Biochemist: The target is a putative gamma-glutamylcyclotransferase from Thermodesulfobacteriota.

Target sequence: MVTTKNSYNYLTMIHLFTYGSLMCSDIMYRVAGCKTGFTQASLYNFFRSKIAGREYPGIIPQQGAMVPGVLYFDISAEALERLDIFEGEMYQRQEVEVINDTHDSVTAMTYIIKPQYRGLLTDKEWSFSEFLAVGKEKFEESYFGFQEI

Starting minibinder: MKVEDLTKEEINEILETLGEAAVKAVKQGKITNREDDVFMQLFAQYLNGDIPSIDEKNVKQYGLSLEELIKIFEIILQAYKELKEEKQ

Folding the sequences together gives this model.
């Protein structure tokens, strides 16, 4: 079976673009179970919206908009499985093109809100600074609880 | 005190404080959402030890010059001072 070998090799070269809670490397490392290289990147023609009552955002296509974020390199299949569970039912992993710090296009995976949940998005832009100021603690309590050492 | 001496709790406190001030600076129109986002990415990663120093090479990776970074930081610090005065 040729497809199995090619699929496996393709999966070992997967990069992940993040634009919400996973921009925090401490959260990313805890979820993924590994530390990777990363750089700043931008996803063009998407808008990063607040979700009412939630600390995390969703993105939707919007011509002329741009989402800043963190591009993590070489995400293993095991890490992707953990990330899929962490992101949960509302999001699906999709391939996108992001622009890195040297203005090169990089193919990466990212988590995009599923169509049936798009009604939860507001028209307000999600703020990383607001997340750091008041959202991160609430987010970590909700997802990790007091099970940390 | 060096960055490497900070606990995770101390890093989070610093980022919470700067984040609150940055939100204020954006609402005032003194920095853009993009400037705020990339600055806070850089600073959080520096405090977490993900980048070794704040120099021209490392700052350029975030689409900023050192001059731009310093300007953004000064604006955020001014917003912090205003927040402290308002809470008194």
């Amino acid at each position: 079976m040729v497809t199995t070998k090619n699929s496996y090799n393709y999966l070992t070269m997967i990069h992940l673009f993040t634009y919400g809670s996973l921009m925090c490397s401490d959260i990313m490392y805890r979820v993924a179970g590994c530390k990777t290289g990363f750089t700043q990147a931008s996803l063009y023609n998407f808008f990063r919206s607040k979700i009412a009552g939630r600390e995390y955002p969703g993105i939707i296509p919007q011509q002329g908009a741009m989402v800043p974020g963190v591009l993590y390199f070489d995400i293993s299949a095991e890490a992707l499985e953990r990330l899929d569970i962490f992101e949960g039912e509302m999001y699906q992993r999709q391939e996108v093109e992001v622009i890195n710090d040297t203005h090169d296009s990089v193919t990466a995976m990212t988590y995009i809100i599923k169509p049936q949940y798009r009604g939860l998005l507001t028209d307000k832009e999600w703020s990383f600074s607001e997340f750091l100021a008041v959202g991160k603690e609430k987010f970590e309590e909700s997802y990790f609880g007091f099970q940390e050492i | 005190m060096k960055v490497e001496d900070l606990t995770k709790e101390e890093i989070n406190e610093i980022l919470e404080t700067l984040g609150e001030a940055a939100v204020k600076a954006v609402k005032q129109g003194k920095i853009t959402n993009r400037e705020d986002d990339v600055f806070m990415q850089l600073f959080a990663q520096y405090l977490n030890g993900d980048i070794p120093s704040i120099d021209e090479k490392n700052v350029k990776q975030y689409g900023l010059s050192l001059e731009e970074l310093i300007k953004i930081f000064e604006i955020i610090l001014q917003a912090y001072k205003e927040l402290k005065e308002e809470k008194q």

Structural biologist: Every structure and binding outcome we discuss is a computational prediction, not a measurement.

Biochemist: The first mutant takes binder Ala22 to Gly, Asn33 to Asp and Gln41 to Ser. On the target, Ala22 grazes Ser129, Asn33 hydrogen-bonds to Glu125, and Gln41 rests against Met23, Gly69, Val70 and Phe128. Is that bad news for binding?

Structural biologist: Yes, predicted binding suffers badly. Gly22 still grazes Ser129, but Asp33 puts a negative charge beside Glu125, and Ser41 hydrogen-bonds to target Gln40 while leaving the largely nonpolar patch uncovered. Either could hurt, though the changes can't be separated.

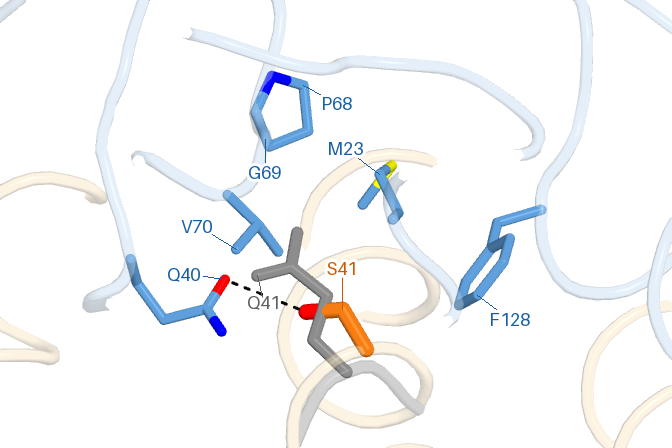
Gln41 to Ser near target Met23, Gln40, Val70 and Phe128, with the old side chain gray, the new one orange and target residues blue. These views use one predicted model apiece and draw its polar contacts as dashes; the description keeps to bonds found in a majority of the models.

Biochemist: What would you expect from Glu16 to Lys, Asp37 to Pro and Gln45 to Lys? Glu16 lies against target Ala133 near Glu137, Asp37 forms a salt bridge with Arg48 and touches Pro68, and Gln45 meets Phe38.

Structural biologist: Expect much weaker binding. No reliable bound arrangement emerges, so new contacts can't be read. Proline is one suspect, since it removes the charge that pairs with Arg48 and can distort the binder's second helix.

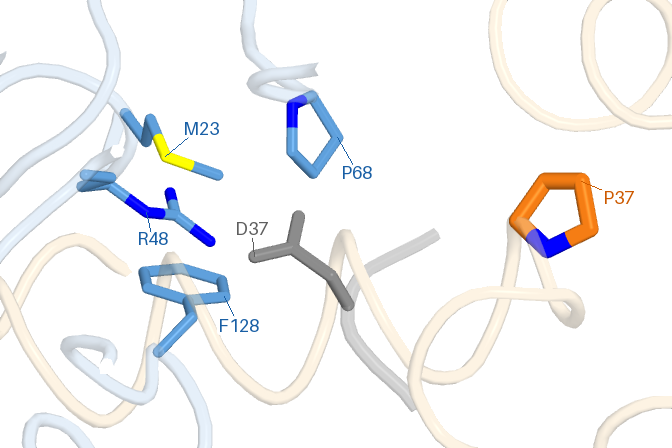
Asp37 to Pro, laid onto the earlier design's pose, with target Met23, Arg48, Pro68 and Phe128.

Biochemist: Take Lys8 to Arg, Leu15 to Phe and Glu20 to Asp, all in the first helix. Lys8 pairs with target Asp26 near Arg30, while Leu15 and Glu20 only brush Leu132 and Ala133. Does binding go down?

Structural biologist: Yes, predicted binding drops sharply, and the binder's placement is again uncertain. The charges are preserved, so altered shape or helix stability may be responsible, but no single change can be blamed.

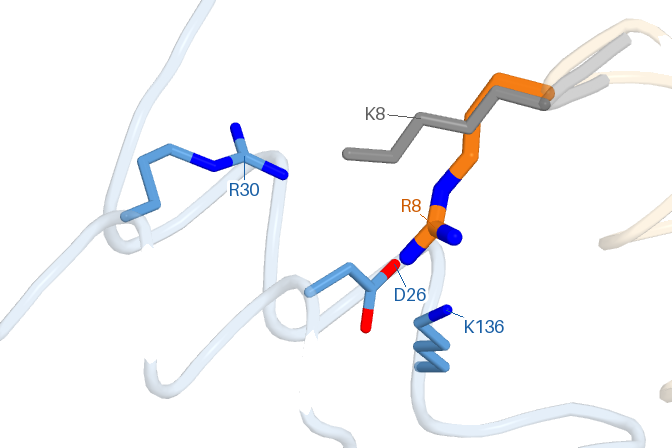
Lys8 to Arg, laid onto the earlier design's pose, with target Asp26, Arg30 and Lys136.

Biochemist: Binder Met40, in the second helix, sits against target Phe128 and Leu132. With Met40 to Ile, would the binder hold on more firmly?

Structural biologist: No, less firmly in the prediction. Ile40 touches the same residues, while binder Lys8 loses its salt bridge to Asp26. The branched side chain might shift the binder a little, but the local contacts don't explain the decline.

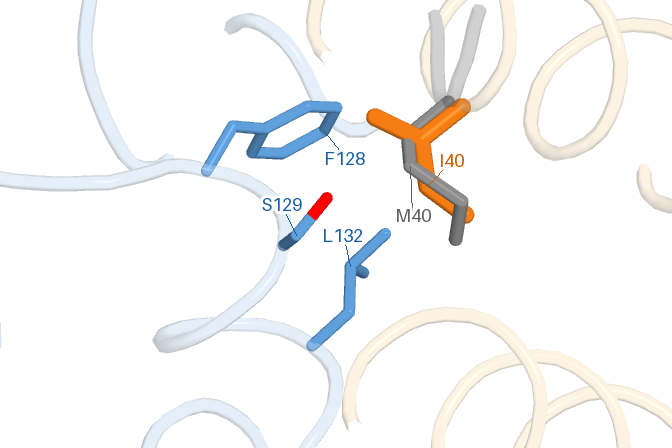
Met40 to Ile beside target Phe128, Ser129 and Leu132.

Biochemist: Is it bad news to combine Glu20 to Lys, Asp50 to Trp and Gln61 to Leu? Asp50, in a loop, hydrogen-bonds to target Ser25 and touches Phe38. Glu20 skims Ala133, and Gln61 skims Thr39, Gln40 and Asp101.

Structural biologist: Yes, modelled binding is far weaker. Trp50 leans on target Ser25 and Lys35 without the hydrogen bond, and binder Lys8 loses its salt bridge. Lys20 and Leu61 make only glancing contact. Trading a small polar partner of Ser25 for a bulky ring is a plausible cause, though it isn't isolated here.

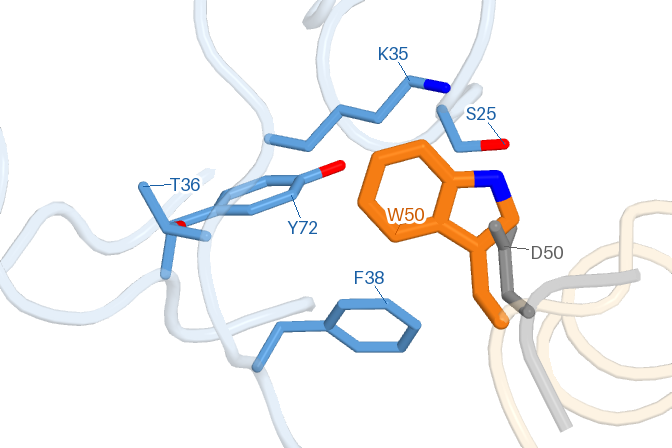
Asp50 to Trp with target Ser25, Lys35, Phe38 and Tyr72.

Biochemist: What would you expect from Lys57 to Gln? That lysine, in the third helix, has no lasting contact with the target.

Structural biologist: Expect roughly unchanged binding. Gln57 also stays clear, so the lost charge probably matters little. The starting sequence remains the best design so far.

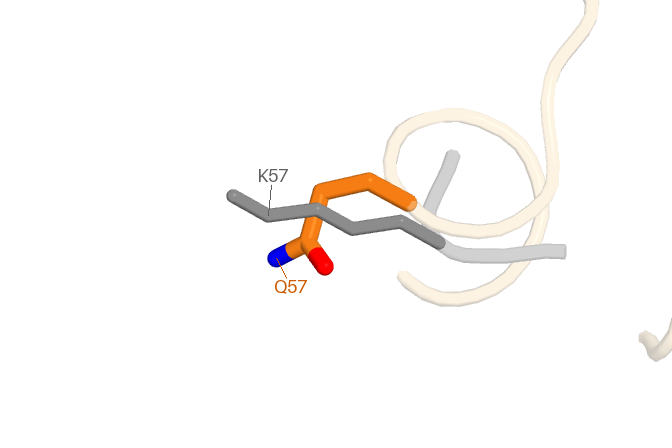
Lys57 to Gln, with no target residue close enough to draw.

Biochemist: Now Met40 to Ile, Gln41 to Met and Asn58 to Gln. Met40 touches target Phe128 and Leu132, Gln41 covers Met23, Gly69, Val70 and Phe128, and Asn58 has no steady partner. Does binding fall?

Structural biologist: No, it is predicted to rise, and all three changes carry forward. Ile40 meets Phe128 and Ser129, while Met41 keeps the old patch and adds target Gln40, which binder Gln58 and Leu42 also reach. Binder Asp37 gains a hydrogen bond to the Phe128 backbone, though it nears the like-charged Glu125. Methionine plausibly suits the greasy patch better than an amide does. Since Ile40 alone was unfavorable, the gain presumably comes from the other changes or the combination.

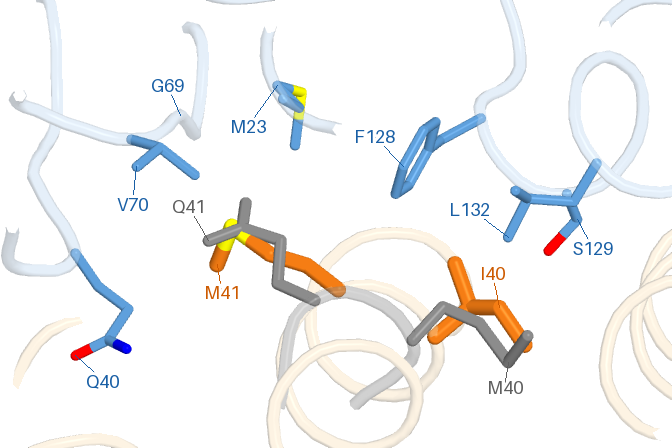
Gln41 to Met and Met40 to Ile with target Met23, Gln40, Val70, Phe128 and Leu132.

Biochemist: Asn33, in the second helix, touches target Glu125 and hydrogen-bonds to it. Would Asn33 to Gln give a firmer hold?

Structural biologist: Yes, the modelled hold is firmer, making this the best design so far. Gln33 lies along Glu125 and Ser127 and hydrogen-bonds to the backbone of Trp126. The extra methylene seems to let a neutral amide reach the main chain of this target loop. The gain comes even though binder Asp37 loses its backbone bond and Met41 its contact with Phe128.

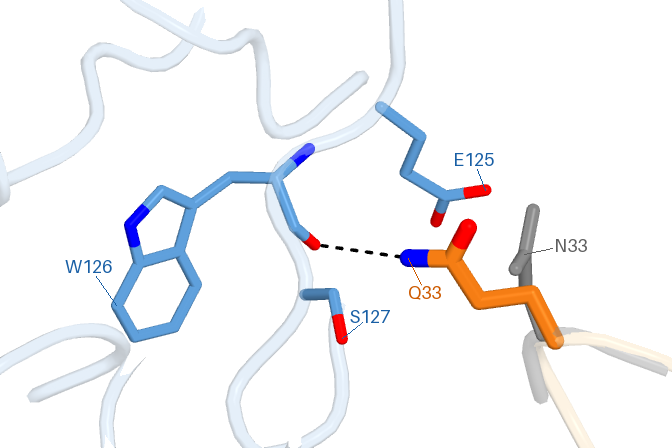
Asn33 to Gln beside target Glu125, Trp126 and Ser127.

Biochemist: Asp50 still hydrogen-bonds to target Ser25 and touches Phe38. Is Asp50 to Ile bad news?

Structural biologist: Yes, predicted binding suffers greatly. Ile50 keeps Phe38 but cannot bond to the serine hydroxyl. Binder Arg34, Ile51 and Gln61 also lose contact with target Met66, Phe38 and Gln40, respectively. Tryptophan lacked that bond too, which suggests it helps seat the whole binder.

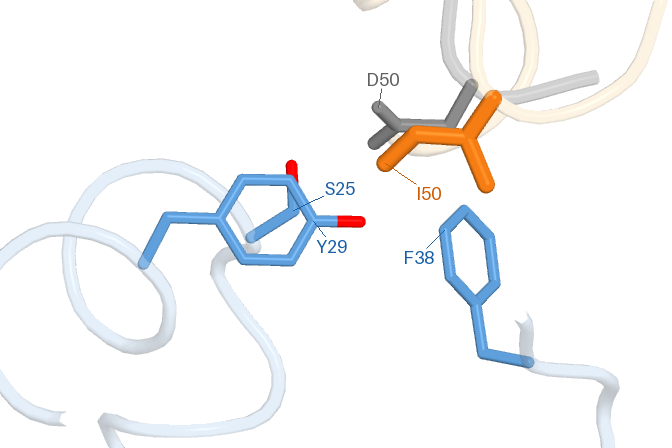
Asp50 to Ile with target Ser25, Tyr29 and Phe38.

Biochemist: What do you expect of Lys60 to Arg, where the lysine makes no consistent contact from the third helix?

Structural biologist: Expect about the same binding. Arg60 keeps the charge and finds no partner either, so the target probably can't tell them apart. Lys60 stays.

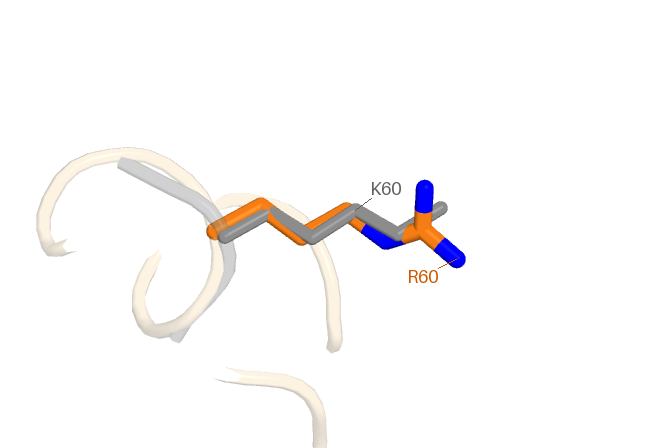
Lys60 to Arg, with no target residue within drawing range.

Biochemist: Next come Lys57 to Gln, Val59 to Ala and Gln61 to Pro. Lys57 now grazes target Asp101, Val59 has no stable contact, and Gln61 rests on Gln40 and Asp101. Does binding go down?

Structural biologist: Yes, it goes down in the model. Gln57 brushes Asp101 and Thr102, Ala59 stays clear, and Pro61 meets Asn100 and Asp101 but leaves Gln40. Binder Tyr62 gains a hydrogen bond to the Gly69 backbone, while Ile40 loses target Leu132 and Gln45 its packing on target Gln40. Proline may disturb the third helix, but this mutant alone can't show that.

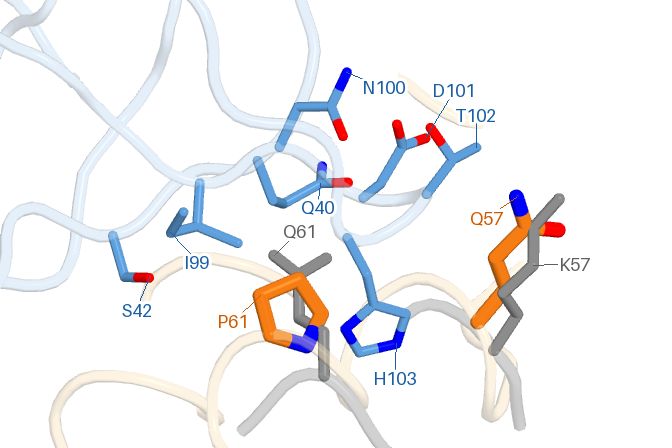
Gln61 to Pro and Lys57 to Gln near target Gln40, Asn100, Asp101 and Thr102.

Biochemist: Would Gln61 to Pro by itself, replacing that contact with target Gln40 and Asp101, grip more firmly?

Structural biologist: No, less firmly, as computed. Pro61 keeps only Asp101. Binder Asp37 picks up Pro68, but Gln45 loses its packing on Gln40 and Tyr62 slips off Met66. Proline lacks the backbone NH a helix uses, so it may unsettle how its neighbors sit on the target's strands.

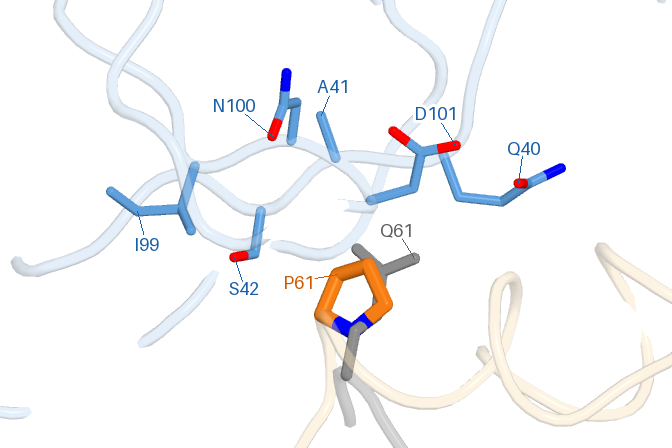
Gln61 to Pro with target Gln40, Ser42, Asn100 and Asp101.

Biochemist: In the best design so far, Gln45 lies against target Gln40 and hydrogen-bonds to it. Is Gln45 to Ala bad news?

Structural biologist: Yes, predicted binding falls a long way. Ala45 still touches Gln40 but cannot hydrogen-bond through its side chain. Binder Leu42 and Gln61 lose Gln40 and Ile51 loses Phe38, although Asp37 gains Pro68. The amide pairing probably organizes the packing around it.

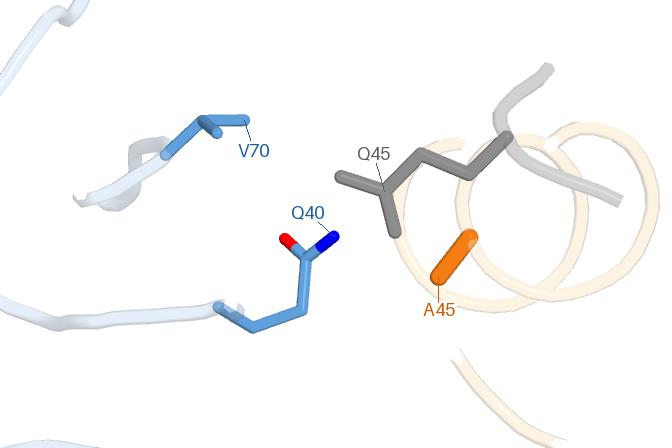
Gln45 to Ala beside target Gln40 and Val70.

Biochemist: What would you expect from Lys57 to Gln, Gln61 to Pro and Leu64 to Phe? Lys57 skims target Asp101, Gln61 touches Gln40 and Asp101, and Leu64 sits in a loop without a steady partner.

Structural biologist: Weaker binding, most likely. Gln57 grazes Asp101 and Thr102, and Phe64 finds nothing. Pro61 keeps both contacts, adds Asn100 and makes a backbone hydrogen bond to target Ser42, which binder Tyr62 also touches. Yet Gln45 again loses its packing on Gln40, so the proline's cost may lie in its effect on other residues.

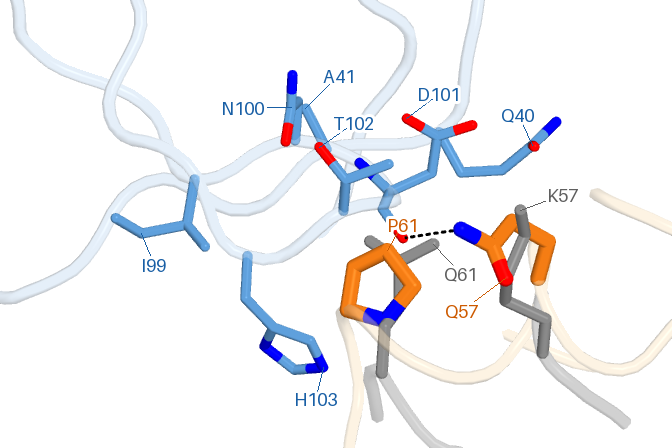
Gln61 to Pro and Lys57 to Gln with target Gln40, Ala41, Asn100 and Asp101.

Biochemist: Asn48, in the second helix, only just reaches target Ser25. After Asn48 to Gln, does binding drop?

Structural biologist: No, predicted binding stays level, and the change isn't kept. Gln48 does hydrogen-bond to Ser25, but an exposed bond may gain little over bonding to water.

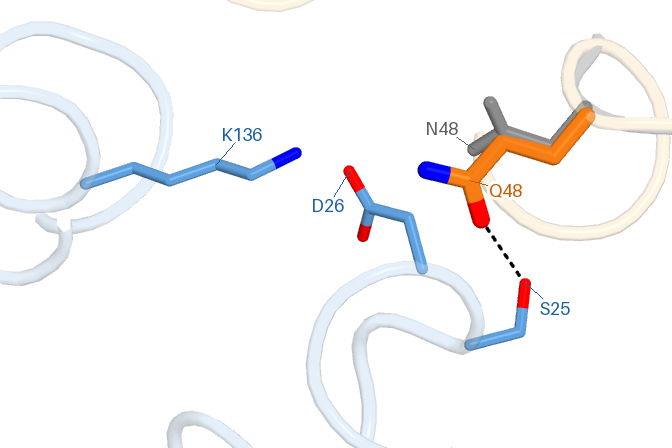
Asn48 to Gln near target Ser25, Asp26 and Lys136.

Biochemist: Would Glu20 to Lys alone hold the target more firmly? The glutamate makes glancing contact with target Ala133.

Structural biologist: No, about as firmly in the model, so Glu20 stays. Lys20 and binder Glu16 both settle against Ala133. Tolerating a charge reversal suggests that this position is peripheral.

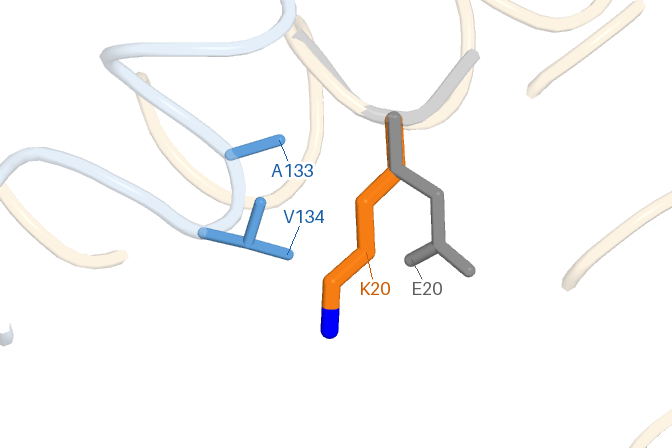
Glu20 to Lys beside target Ala133 and Val134.

Biochemist: Is Lys57 to Gln alone bad news in this design, where the lysine grazes target Asp101?

Structural biologist: No, the prediction is neutral, and Lys57 stays. Gln57 touches Asp101 and hydrogen-bonds to it, perhaps just replacing a loose charge attraction with a similarly modest interaction.

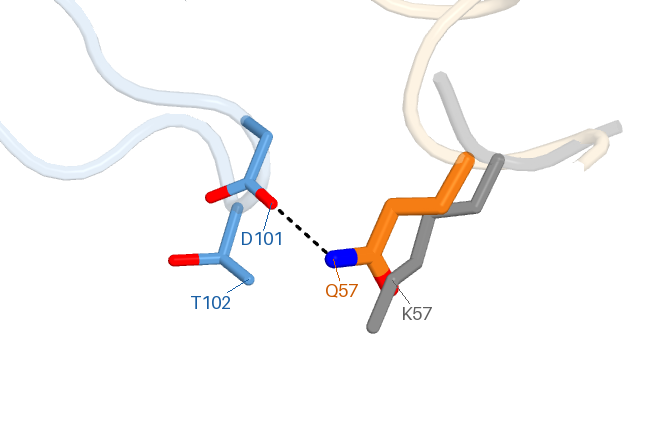
Lys57 to Gln with target Asp101 and Thr102.

Biochemist: Arg34, in the second helix, leans on target Met66. What would you expect from Arg34 to Ile?

Structural biologist: Expect far weaker binding, with no dependable placement of the binder. Isoleucine might seem a natural partner for methionine, but arginine's reach, flexibility or charge could be needed. The contacts don't say which.

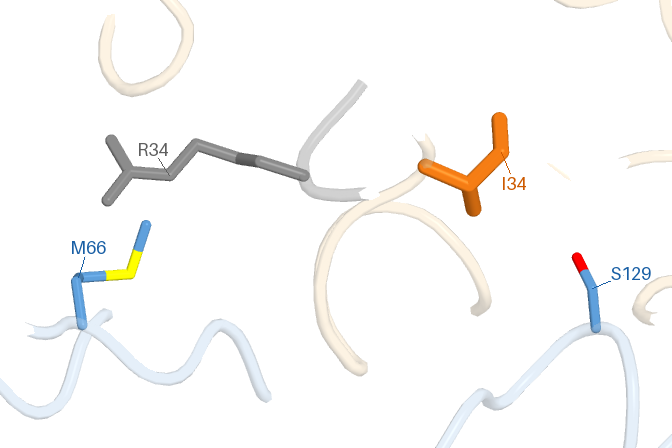
Arg34 to Ile, laid onto the earlier design's pose, with target Met66 and Ser129.

Biochemist: Consider Glu20 to Lys, Lys60 to Arg and Gln61 to Pro. Glu20 brushes target Ala133, Lys60 has no regular partner, and Gln61 meets Gln40 and Asp101. Does binding go down?

Structural biologist: Yes, computed binding declines. Lys20 and Glu16 rest on Ala133, Arg60 skims Asp101 and Thr102, and Pro61 touches Asn100 and Asp101. Binder Met41 and Gln45 lose their packing on target Gln40, and Tyr62 loses Met66. The other two changes were each neutral alone, so proline is the likely cause.

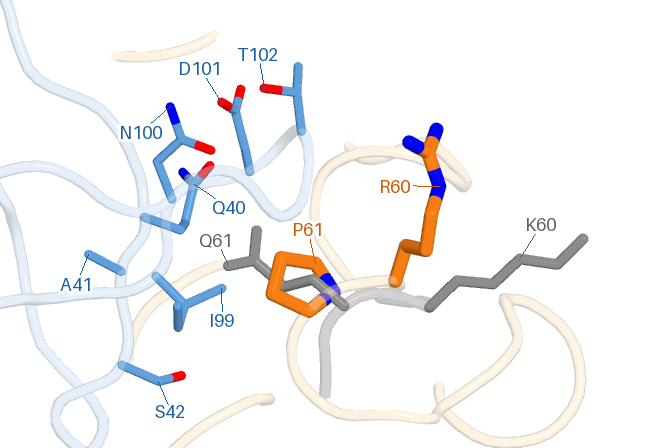
Gln61 to Pro and Lys60 to Arg near target Gln40, Asn100, Asp101 and Thr102.

Biochemist: Which design comes out best overall?

Structural biologist: The one carrying Asn33 to Gln, Met40 to Ile, Gln41 to Met and Asn58 to Gln. It is predicted to bind better than the start, with a confidently modelled interface.

Final sequence: MKVEDLTKEEINEILETLGEAAVKAVKQGKITQREDDVFIMLFAQYLNGDIPSIDEKQVKQYGLSLEELIKIFEIILQAYKELKEEKQ

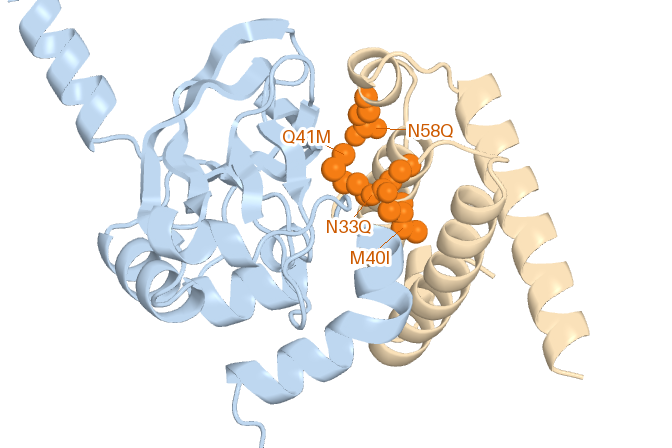
The whole final complex, with the target pale blue, the binder pale orange and side chains that differ from the start as orange spheres.

Biochemist: So what does this target want from a binder?

Structural biologist: The predictions favor a second helix with a nonpolar center and well-placed polar groups around it. Binder Met41 covers target Gln40, Gly69 and Val70, and Ile40 meets Phe128, Ser129 and Leu132, though that pair helped only as a package with Gln58. The clearest polar preferences are a long neutral amide at binder position 33 for the Trp126 backbone, Gln45 for target Gln40, and Asp50 for target Ser25.

They also favor keeping Arg34 against target Met66 and Gln61 against target Gln40 and Asp101. Binder Asp37 pairs with Arg48, Asp36 bonds to Ser129, and Tyr62 bonds to the Ala41 backbone, though none was changed on its own.

Avoid proline at binder position 61, isoleucine at 34, alanine at 45 and hydrophobic replacements at 50. Acid at 33, serine at 41 and proline at 37 are suspect, but appear only alongside other changes. The single swaps at 20, 48, 57 and 60 leave predicted binding about level, even where they add a hydrogen bond.